The target is a type IV toxin-antitoxin system AbiEi family antitoxin domain-containing protein from Gammaproteobacteria.

Target sequence: MISTQVDGIPILVTDVERTIVDCFKFRNKNGIDVAIEALTEAKRANRLEQRKLWEYVKHYRMTNVMMPYMEIINYSG

Starting nanobody, numbered sequentially along the chain: QVQLVESGGGLVQPGGSLRLSCAASGSTFGLHVMGWYRQAPGEQRESVASMFSNGRIYYADSVKGRFTISRDNAKNTVALQMNSLKPEDTAVYYCHAIVFNDEDDGQYWGQGTQVTVSS

Folding the sequences together gives this model.
């Protein structure tokens, strides 16, 4: 996603994998169901790059929370 | 704080069927995933089938079309109907649950039940 540029500097504000990790990180505030829907919808829509998602999960120290969900969805439904 | 108890494992011939059942007890509020993993000797544990509380279901490709997961949220039970069983399905099957509420955020596992498919 590229925002408009008044001075020609694009601002890239959305990354699907980052957004999913943020949803899980803030699951107490926004609800775990929102995070699950974000993950499962991205998987259904084939918008999810698995290697990239795992790197964000590790970087933000969300492995314990997110690993079981990622294991489950890595198989087609 | 959640206990999972499996039943229904056993020995069956190829092409046969088994039904696994799992009941959750204890502090079961916020039980938003129930499902099944399996592990054969020397292999990594793999997800077999899981159902989210929102109704979404995921199957491993190797069991899709042969296994059916069902869930009774009122009784906190999950079942796995396994049809057209193959020797490759031989494993210890573990009930799996994920809980999230104000007091609990974690995974729970059953003790495992052996499924053996052999002629």
């Amino acid at each position: 996603m590229i925002s408009t540029q008044v001075d020609g500097i694009p601002i890239l504000v959305t990354d699907v994998e980052r957004t999913i990790v943020d949803c899980f990180k803030f699951r107490n505030k926004n609800g775990i169901d929102v995070a699950i829907e974000a993950l499962t919808e991205a998987k259904r829509a084939n918008r999810l790059e698995q290697r990239k998602l795992w790197e964000y999960v590790k970087h933000y120290r969300m492995t314990n929370v997110m690993m079981p969900y990622m294991e489950i969805i890595n198989y087609s439904g | 704080q959640v206990q999972l108890v499996e039943s229904g494992g056993g020995l069956v011939q190829p092409g046969g069927s088994l039904r696994l059942s799992c009941a959750a007890s204890g502090s079961t509020f916020g039980l938003h995933v129930m499902g099944w993993y399996r592990q054969a000797p020397g292999e990594q544990r793999e997800s077999v089938a899981s159902m989210f509380s929102n109704g979404r279901i995921y199957y491993a490709d190797s069991v899709k079309g042969r296994f059916t997961i069902s869930r009774d949220n009122a009784k906190n039970t999950v079942a796995l109907q396994m049809n057209s069983l193959k020797p490759e399905d031989t494993a210890v099957y573990y009930c799996h649950a994920i809980v999230f509420n104000d007091e609990d955020d974690g995974q729970y596992w059953g003790q495992g039940t052996q499924v053996t498919v052999s002629s």

Every structure and binding outcome described here is a computational prediction, not a measurement.

## Ser53Asn

The first mutation is Ser53Asn, in the binder's CDR2, and binding is predicted to hold. Ser53 only grazes the target's Asp33, and asparagine finds no lasting partner, although the binder's Tyr58 gains a contact with target Ser76. The position appears peripheral, and the starting design is retained.

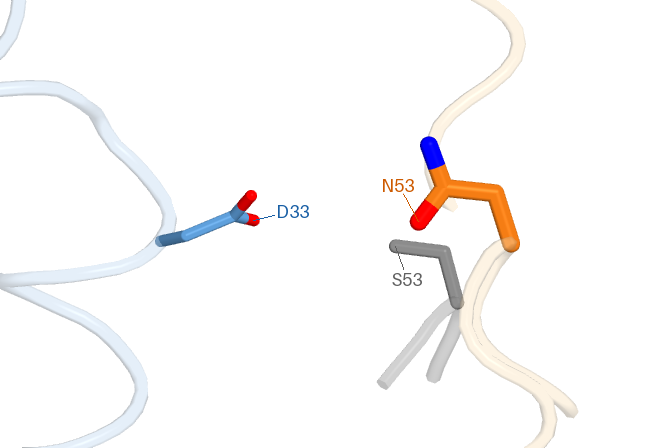
Ser53Asn near target Asp33, with the old side chain gray, the new one orange and target residues blue. Throughout, dashed lines are the polar contacts of just the one model drawn; a bond that most other predictions lack is treated as absent in the text.

## Phe52Ser

Phe52Ser is predicted to be highly unfavorable for binding. The CDR2 phenylalanine lies against Ile36, Tyr69 and Ile72, a hydrophobic patch on the target's helices. With serine, the binder has no reliable placement. A small polar side chain presumably cannot cover the surface that the ring buries.

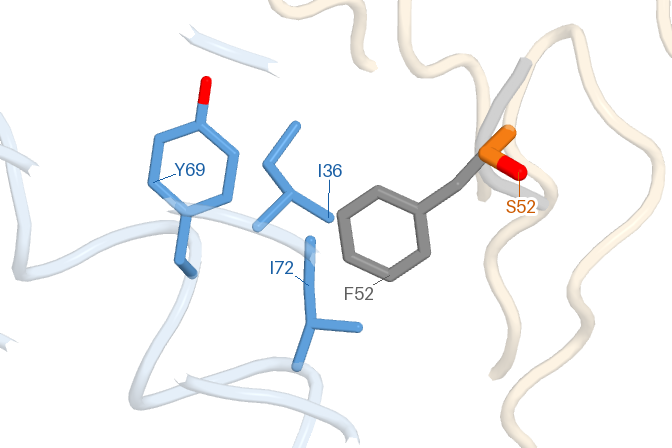
Phe52Ser laid onto the earlier pose, with target Ile36, Tyr69 and Ile72.

## Tyr58Ile and Ile98Val

According to the structural model, Tyr58Ile with Ile98Val leaves binding about the same. In CDR2, Tyr58 touches the target's Thr40, Ile72 and Ile73, whereas isoleucine reaches only Ile72. In CDR3, Ile98 rests on target Tyr69, while the shorter valine merely brushes it and Pro68.

New framework contacts may compensate: the binder's Arg45 makes a backbone hydrogen bond to target Tyr75, its Glu46 lies against the same tyrosine, and its Ser47 meets target Ile72. Neither mutation is kept.

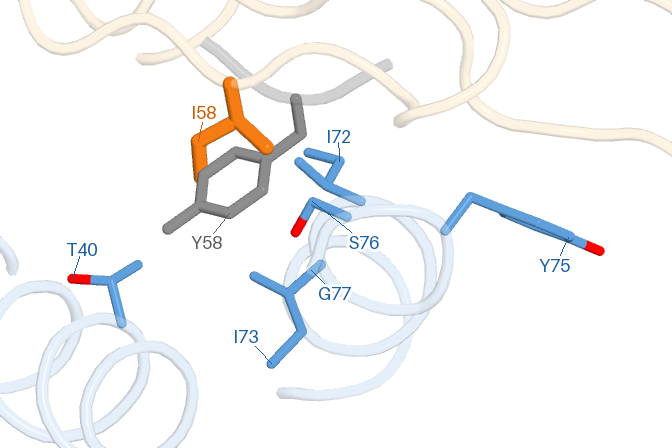
Tyr58Ile with target Thr40, Ile72, Ile73, Tyr75, Ser76 and Gly77.

## Ser50Tyr

The Ser50Tyr mutant shows essentially unchanged predicted binding. This CDR2 position touches the target's Ile72 with either side chain. The binder's Arg56 gains a hydrogen bond to the backbone of target Thr40, while its framework Tyr37 loses one to target Glu71. The larger residue brings no net benefit, so serine stays.

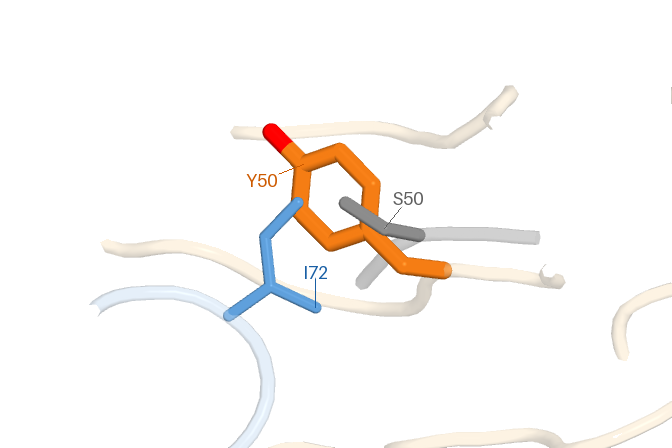
Ser50Tyr beside target Ile72.

## Gln107Met

Against the best design so far, Gln107Met is predicted to give a poorer binder. Glutamine and methionine at this CDR3 position both lie against the target's Pro68, so the contacts do not explain the decline. A greasier side chain is not automatically better, even beside a nonpolar ring.

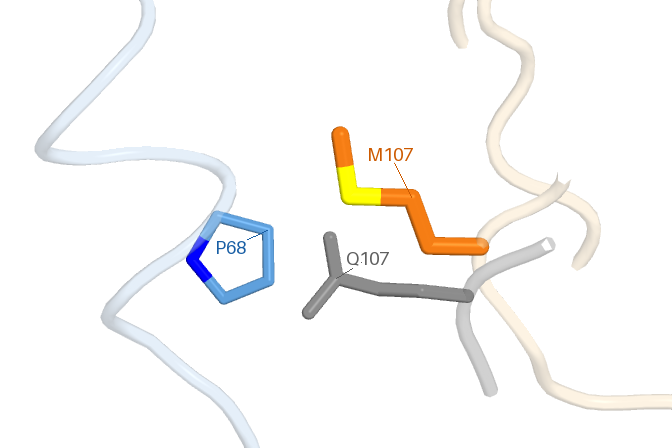
Gln107Met beside target Pro68.

## Tyr58Trp and Gln107Trp

If Tyr58Trp and Gln107Trp are made together, binding is likely to be much poorer. The original residues touch separate parts of the target: Tyr58 meets Thr40, Ile72 and Ile73, and Gln107 meets Pro68. With two tryptophans, no dependable arrangement of the complex emerges. Excess bulk is a plausible cause, but either site could be responsible.

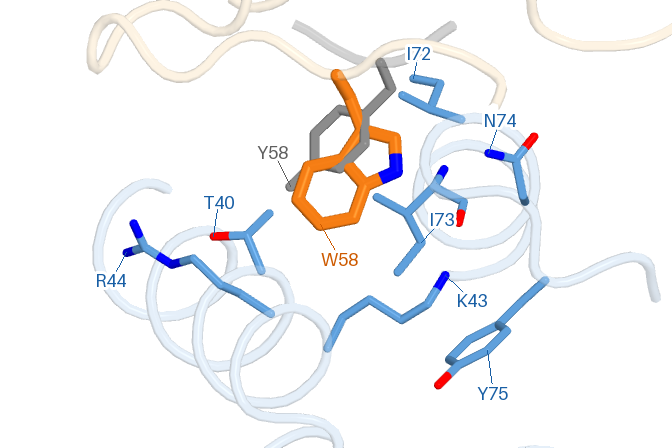
Tyr58Trp with target Thr40, Lys43, Arg44, Ile72, Ile73, Asn74 and Tyr75.

## Ile57Leu

Next comes Ile57Leu, for which predicted binding improves. Neither residue makes a persistent contact with the target, so direct interactions cannot account for the gain. The position lies in CDR2 between the binder's Arg56 and Tyr58, both of which engage the target, and moving the side chain's branch away from the backbone might help them settle. This mutant becomes the best design so far, and Leu57 is carried forward.

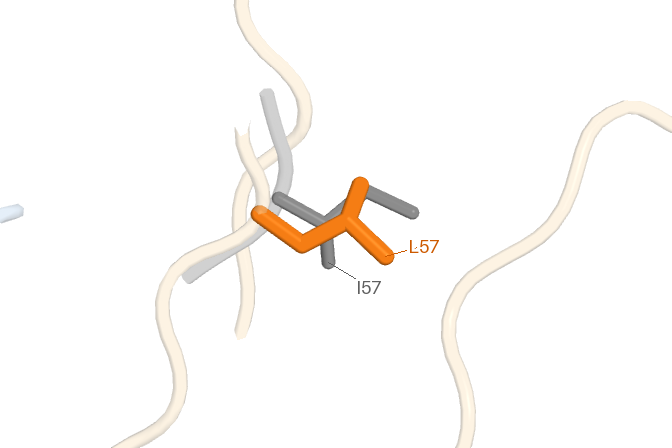
Ile57Leu, with no target residue close enough to be drawn.

## Tyr58Phe

Tyr58Phe is predicted to be neutral for binding. Phenylalanine preserves the contacts with the target's Thr40, Ile72 and Ile73 and adds Lys43, while the binder's Val33 loses touch with target Tyr69. The hydroxyl thus seems dispensable, as expected of a residue that works mainly through nonpolar packing. With nothing gained, tyrosine remains.

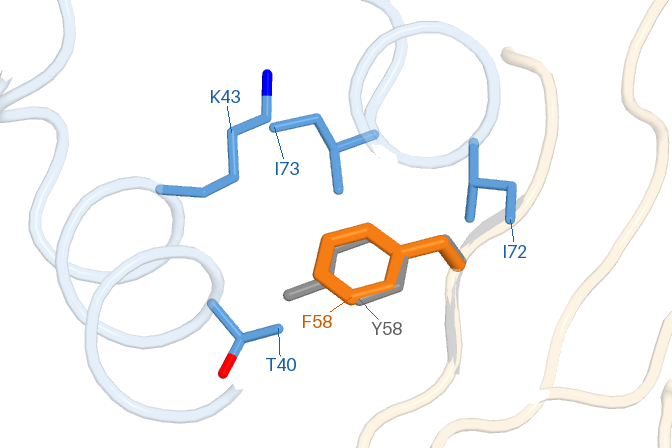
Tyr58Phe with target Thr40, Lys43, Ile72 and Ile73.

## His32Trp

In the structural model, His32Trp sharply decreases binding. The CDR1 histidine sits against the target's Ile32 and Ile36. Tryptophan might seem a natural partner for two isoleucines, yet the mutant cannot be positioned with confidence. Its double ring is probably too large for the space.

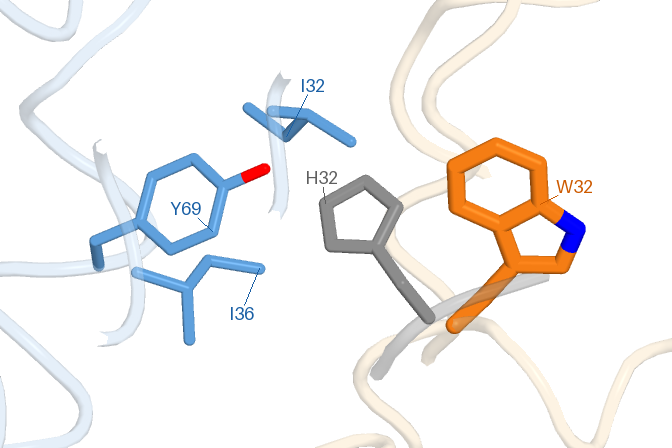
His32Trp laid onto the earlier pose, with target Ile32, Ile36 and Tyr69.

## Phe52Tyr and Arg56Trp

The mutant combining Phe52Tyr and Arg56Trp shows greatly reduced predicted binding. In the best design so far, Phe52 covers the target's Ile36, Thr40, Tyr69 and Ile72. The binder's Arg56 forms salt bridges with target Glu37 and Glu41, and lies along Thr40 while hydrogen bonding to its backbone, despite the like charge of target Arg44 nearby.

The mutant has no well-defined binding mode. Tryptophan cannot form the salt bridges, and tyrosine brings a hydroxyl to a largely nonpolar patch. Either change could be costly.

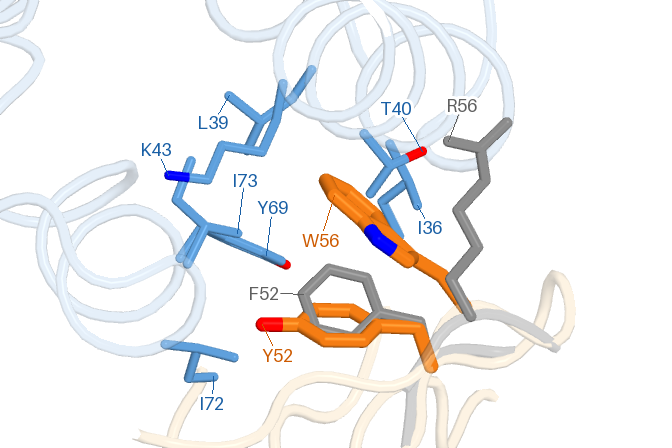
Arg56Trp and Phe52Tyr laid onto the earlier pose, with target Ile36, Leu39, Thr40, Lys43, Tyr69, Ile72 and Ile73.

## Ser50Phe and Phe100Gln

Compared with the best design so far, Ser50Phe with Phe100Gln is predicted to make a far poorer binder. Position 50 still touches the target's Ile72. In CDR3, Phe100 lies against target Arg27, Asn28 and Ile32, of which glutamine retains only Ile32.

Hydrogen bonds appear from the binder's Ser47, Ser53 and Tyr58 to the target's Ile72 backbone, Asp33 and Asn74, respectively. However, the binder's Val33 and Phe52 both leave target Tyr69, and its Asn54 loses a hydrogen bond to target Thr40. Scattered polar gains apparently do not repay disruption at the center, though neither mutation can be singled out.

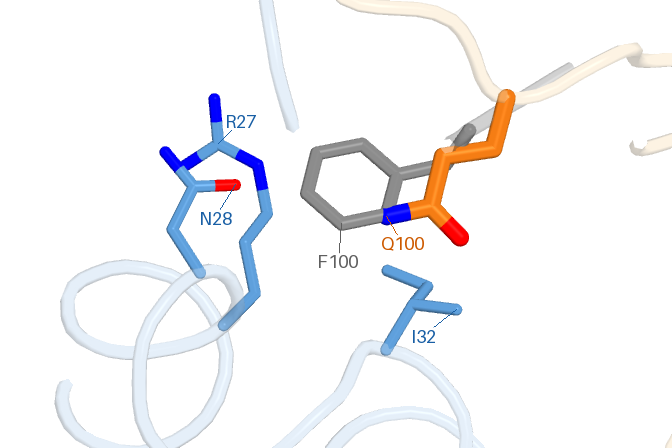
Phe100Gln with target Arg27, Asn28 and Ile32.

## Ile98Tyr

If Ile98Tyr is introduced, binding is expected to be much weaker. Ile98 fits against the target's Pro68 and Tyr69, and with tyrosine the model finds no convincing complex. Since valine was tolerated in an earlier double mutant, the site seems to suit a compact aliphatic group better than a long aromatic one.

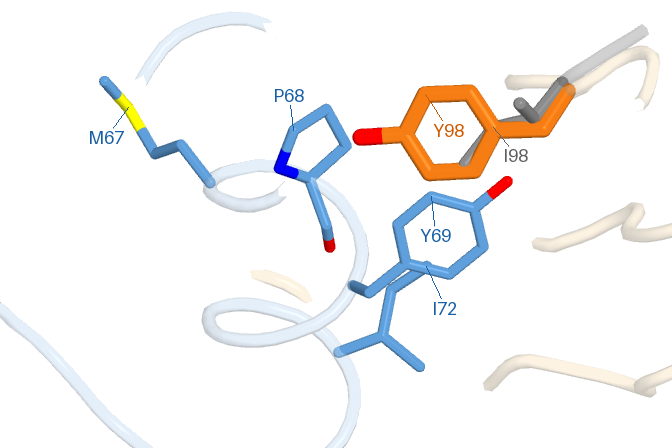
Ile98Tyr laid onto the earlier pose, with target Met67, Pro68, Tyr69 and Ile72.

## Asn54Gly

The mutation considered here is Asn54Gly, and predicted binding worsens greatly. The CDR2 asparagine hydrogen bonds to the target's Glu37 and Thr40, whereas glycine only skims target Asp33. The loss spreads: the binder's His32 parts from target Ile36, and its Phe52 and Arg56 no longer rest on target Thr40. The amide probably holds the loop against the helix, and glycine's flexibility may loosen it further.

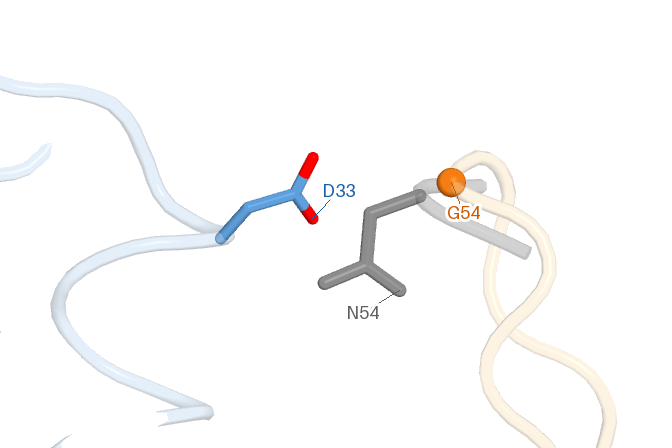
Asn54Gly near target Asp33, with the old binder laid onto the new pose.

## Ser50Tyr with Leu57 present

Ser50Tyr, now made in the Leu57 design, is predicted to be strongly unfavorable. As before, tyrosine touches the target's Ile72, and the hydrogen bond from binder Tyr37 to target Glu71 disappears. That loss also occurred in the neutral mutant, so it does not by itself explain the difference. The earlier compensation, a bond from binder Arg56 to the target's Thr40 backbone, already exists in the Leu57 design and may have nothing more to offer. Tolerance in one background need not carry over to another.

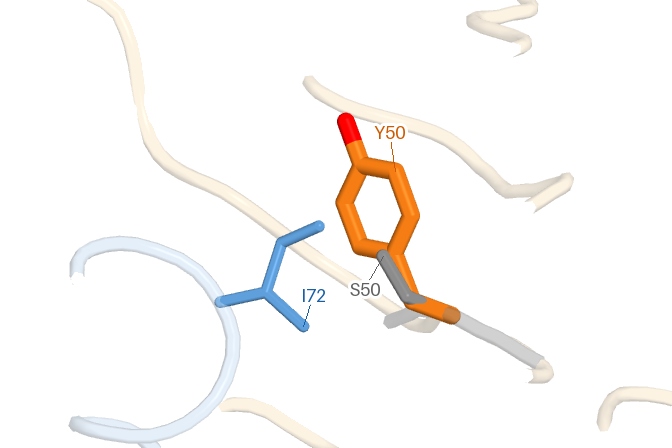
Ser50Tyr in the Leu57 design, beside target Ile72.

## His32Glu and Phe100Asp

According to the structural model, His32Glu with Phe100Asp increases binding. The binder's Glu32 keeps contact with target Ile32 and exchanges Ile36 for Tyr69. Its Asp100 gives up target Asn28, stays against Arg27 and Ile32, and forms a salt bridge with Arg27. The binder's Phe52 also extends its reach to target Ile73.

Pairing a carboxylate with an arginine that previously faced a neutral ring is a plausible source of the gain, but neither mutation is tested alone. Both are carried forward in what is now the best design so far.

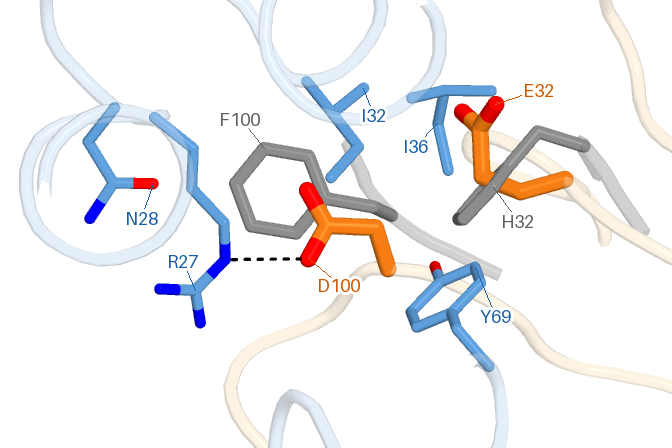
Phe100Asp and His32Glu with target Arg27, Asn28, Ile32, Ile36 and Tyr69.

## Phe52Tyr and Ile98Met

The mutant carrying Phe52Tyr and Ile98Met shows a steep fall in predicted binding. Beforehand, Phe52 spans the target's Ile36, Thr40, Tyr69, Ile72 and Ile73, and Ile98 meets its Pro68 and Tyr69. Afterward, the binder's placement is uncertain. Both mutants containing Tyr52 fare badly, which casts suspicion on the hydroxyl, but each has a second mutation, and the longer, more flexible methionine could also be responsible here.

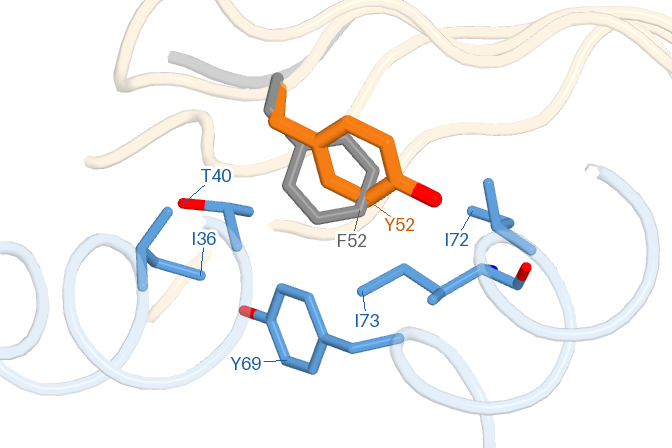
Phe52Tyr laid onto the earlier pose, with target Ile36, Thr40, Tyr69, Ile72 and Ile73.

## What the target asks of a binder

The best design overall carries His32Glu, Ile57Leu and Phe100Asp. It has a confidently modelled interface and is predicted to bind far better than the starting nanobody.

Final sequence: QVQLVESGGGLVQPGGSLRLSCAASGSTFGLEVMGWYRQAPGEQRESVASMFSNGRLYYADSVKGRFTISRDNAKNTVALQMNSLKPEDTAVYYCHAIVDNDEDDGQYWGQGTQVTVSS

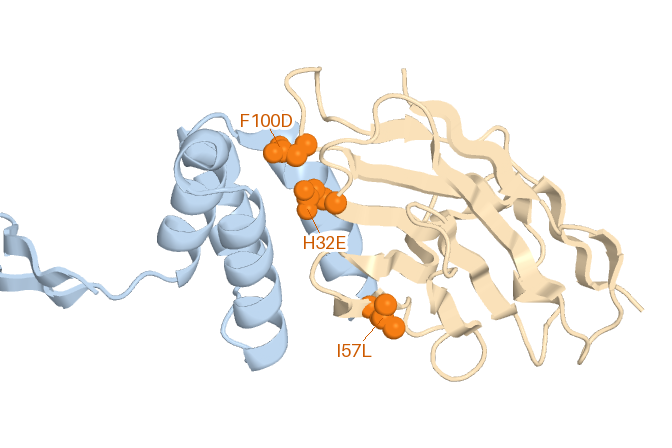
The final complex, with the target pale blue, the binder pale orange and side chains that differ from the start as orange spheres.

The predictions favor a closely fitted nonpolar center over the target's Ile36, Tyr69, Ile72 and Ile73. On the binder, this means phenylalanine at 52, a compact aliphatic residue such as isoleucine at 98, and tyrosine or phenylalanine at 58.

Around that center, they favor matched polar groups. The binder's Asn54 hydrogen bonds to target Glu37 and Thr40, its Arg56 pairs with target Glu37 and Glu41, and its Tyr37 bonds to target Glu71. Glu32 and Asp100 are favored together, with the aspartate facing target Arg27. Leucine is preferred at binder position 57 and glutamine over methionine at 107, for reasons the contacts do not reveal.

The predictions argue against stripping the binder's side chains at 52 or 54, and against adding bulk: tryptophan at 32, tyrosine at 98 and, once Leu57 is present, an aromatic ring at 50. Tyrosine at 52 and tryptophan at 56, 58 or 107 are also suspect, although each is seen only alongside another mutation.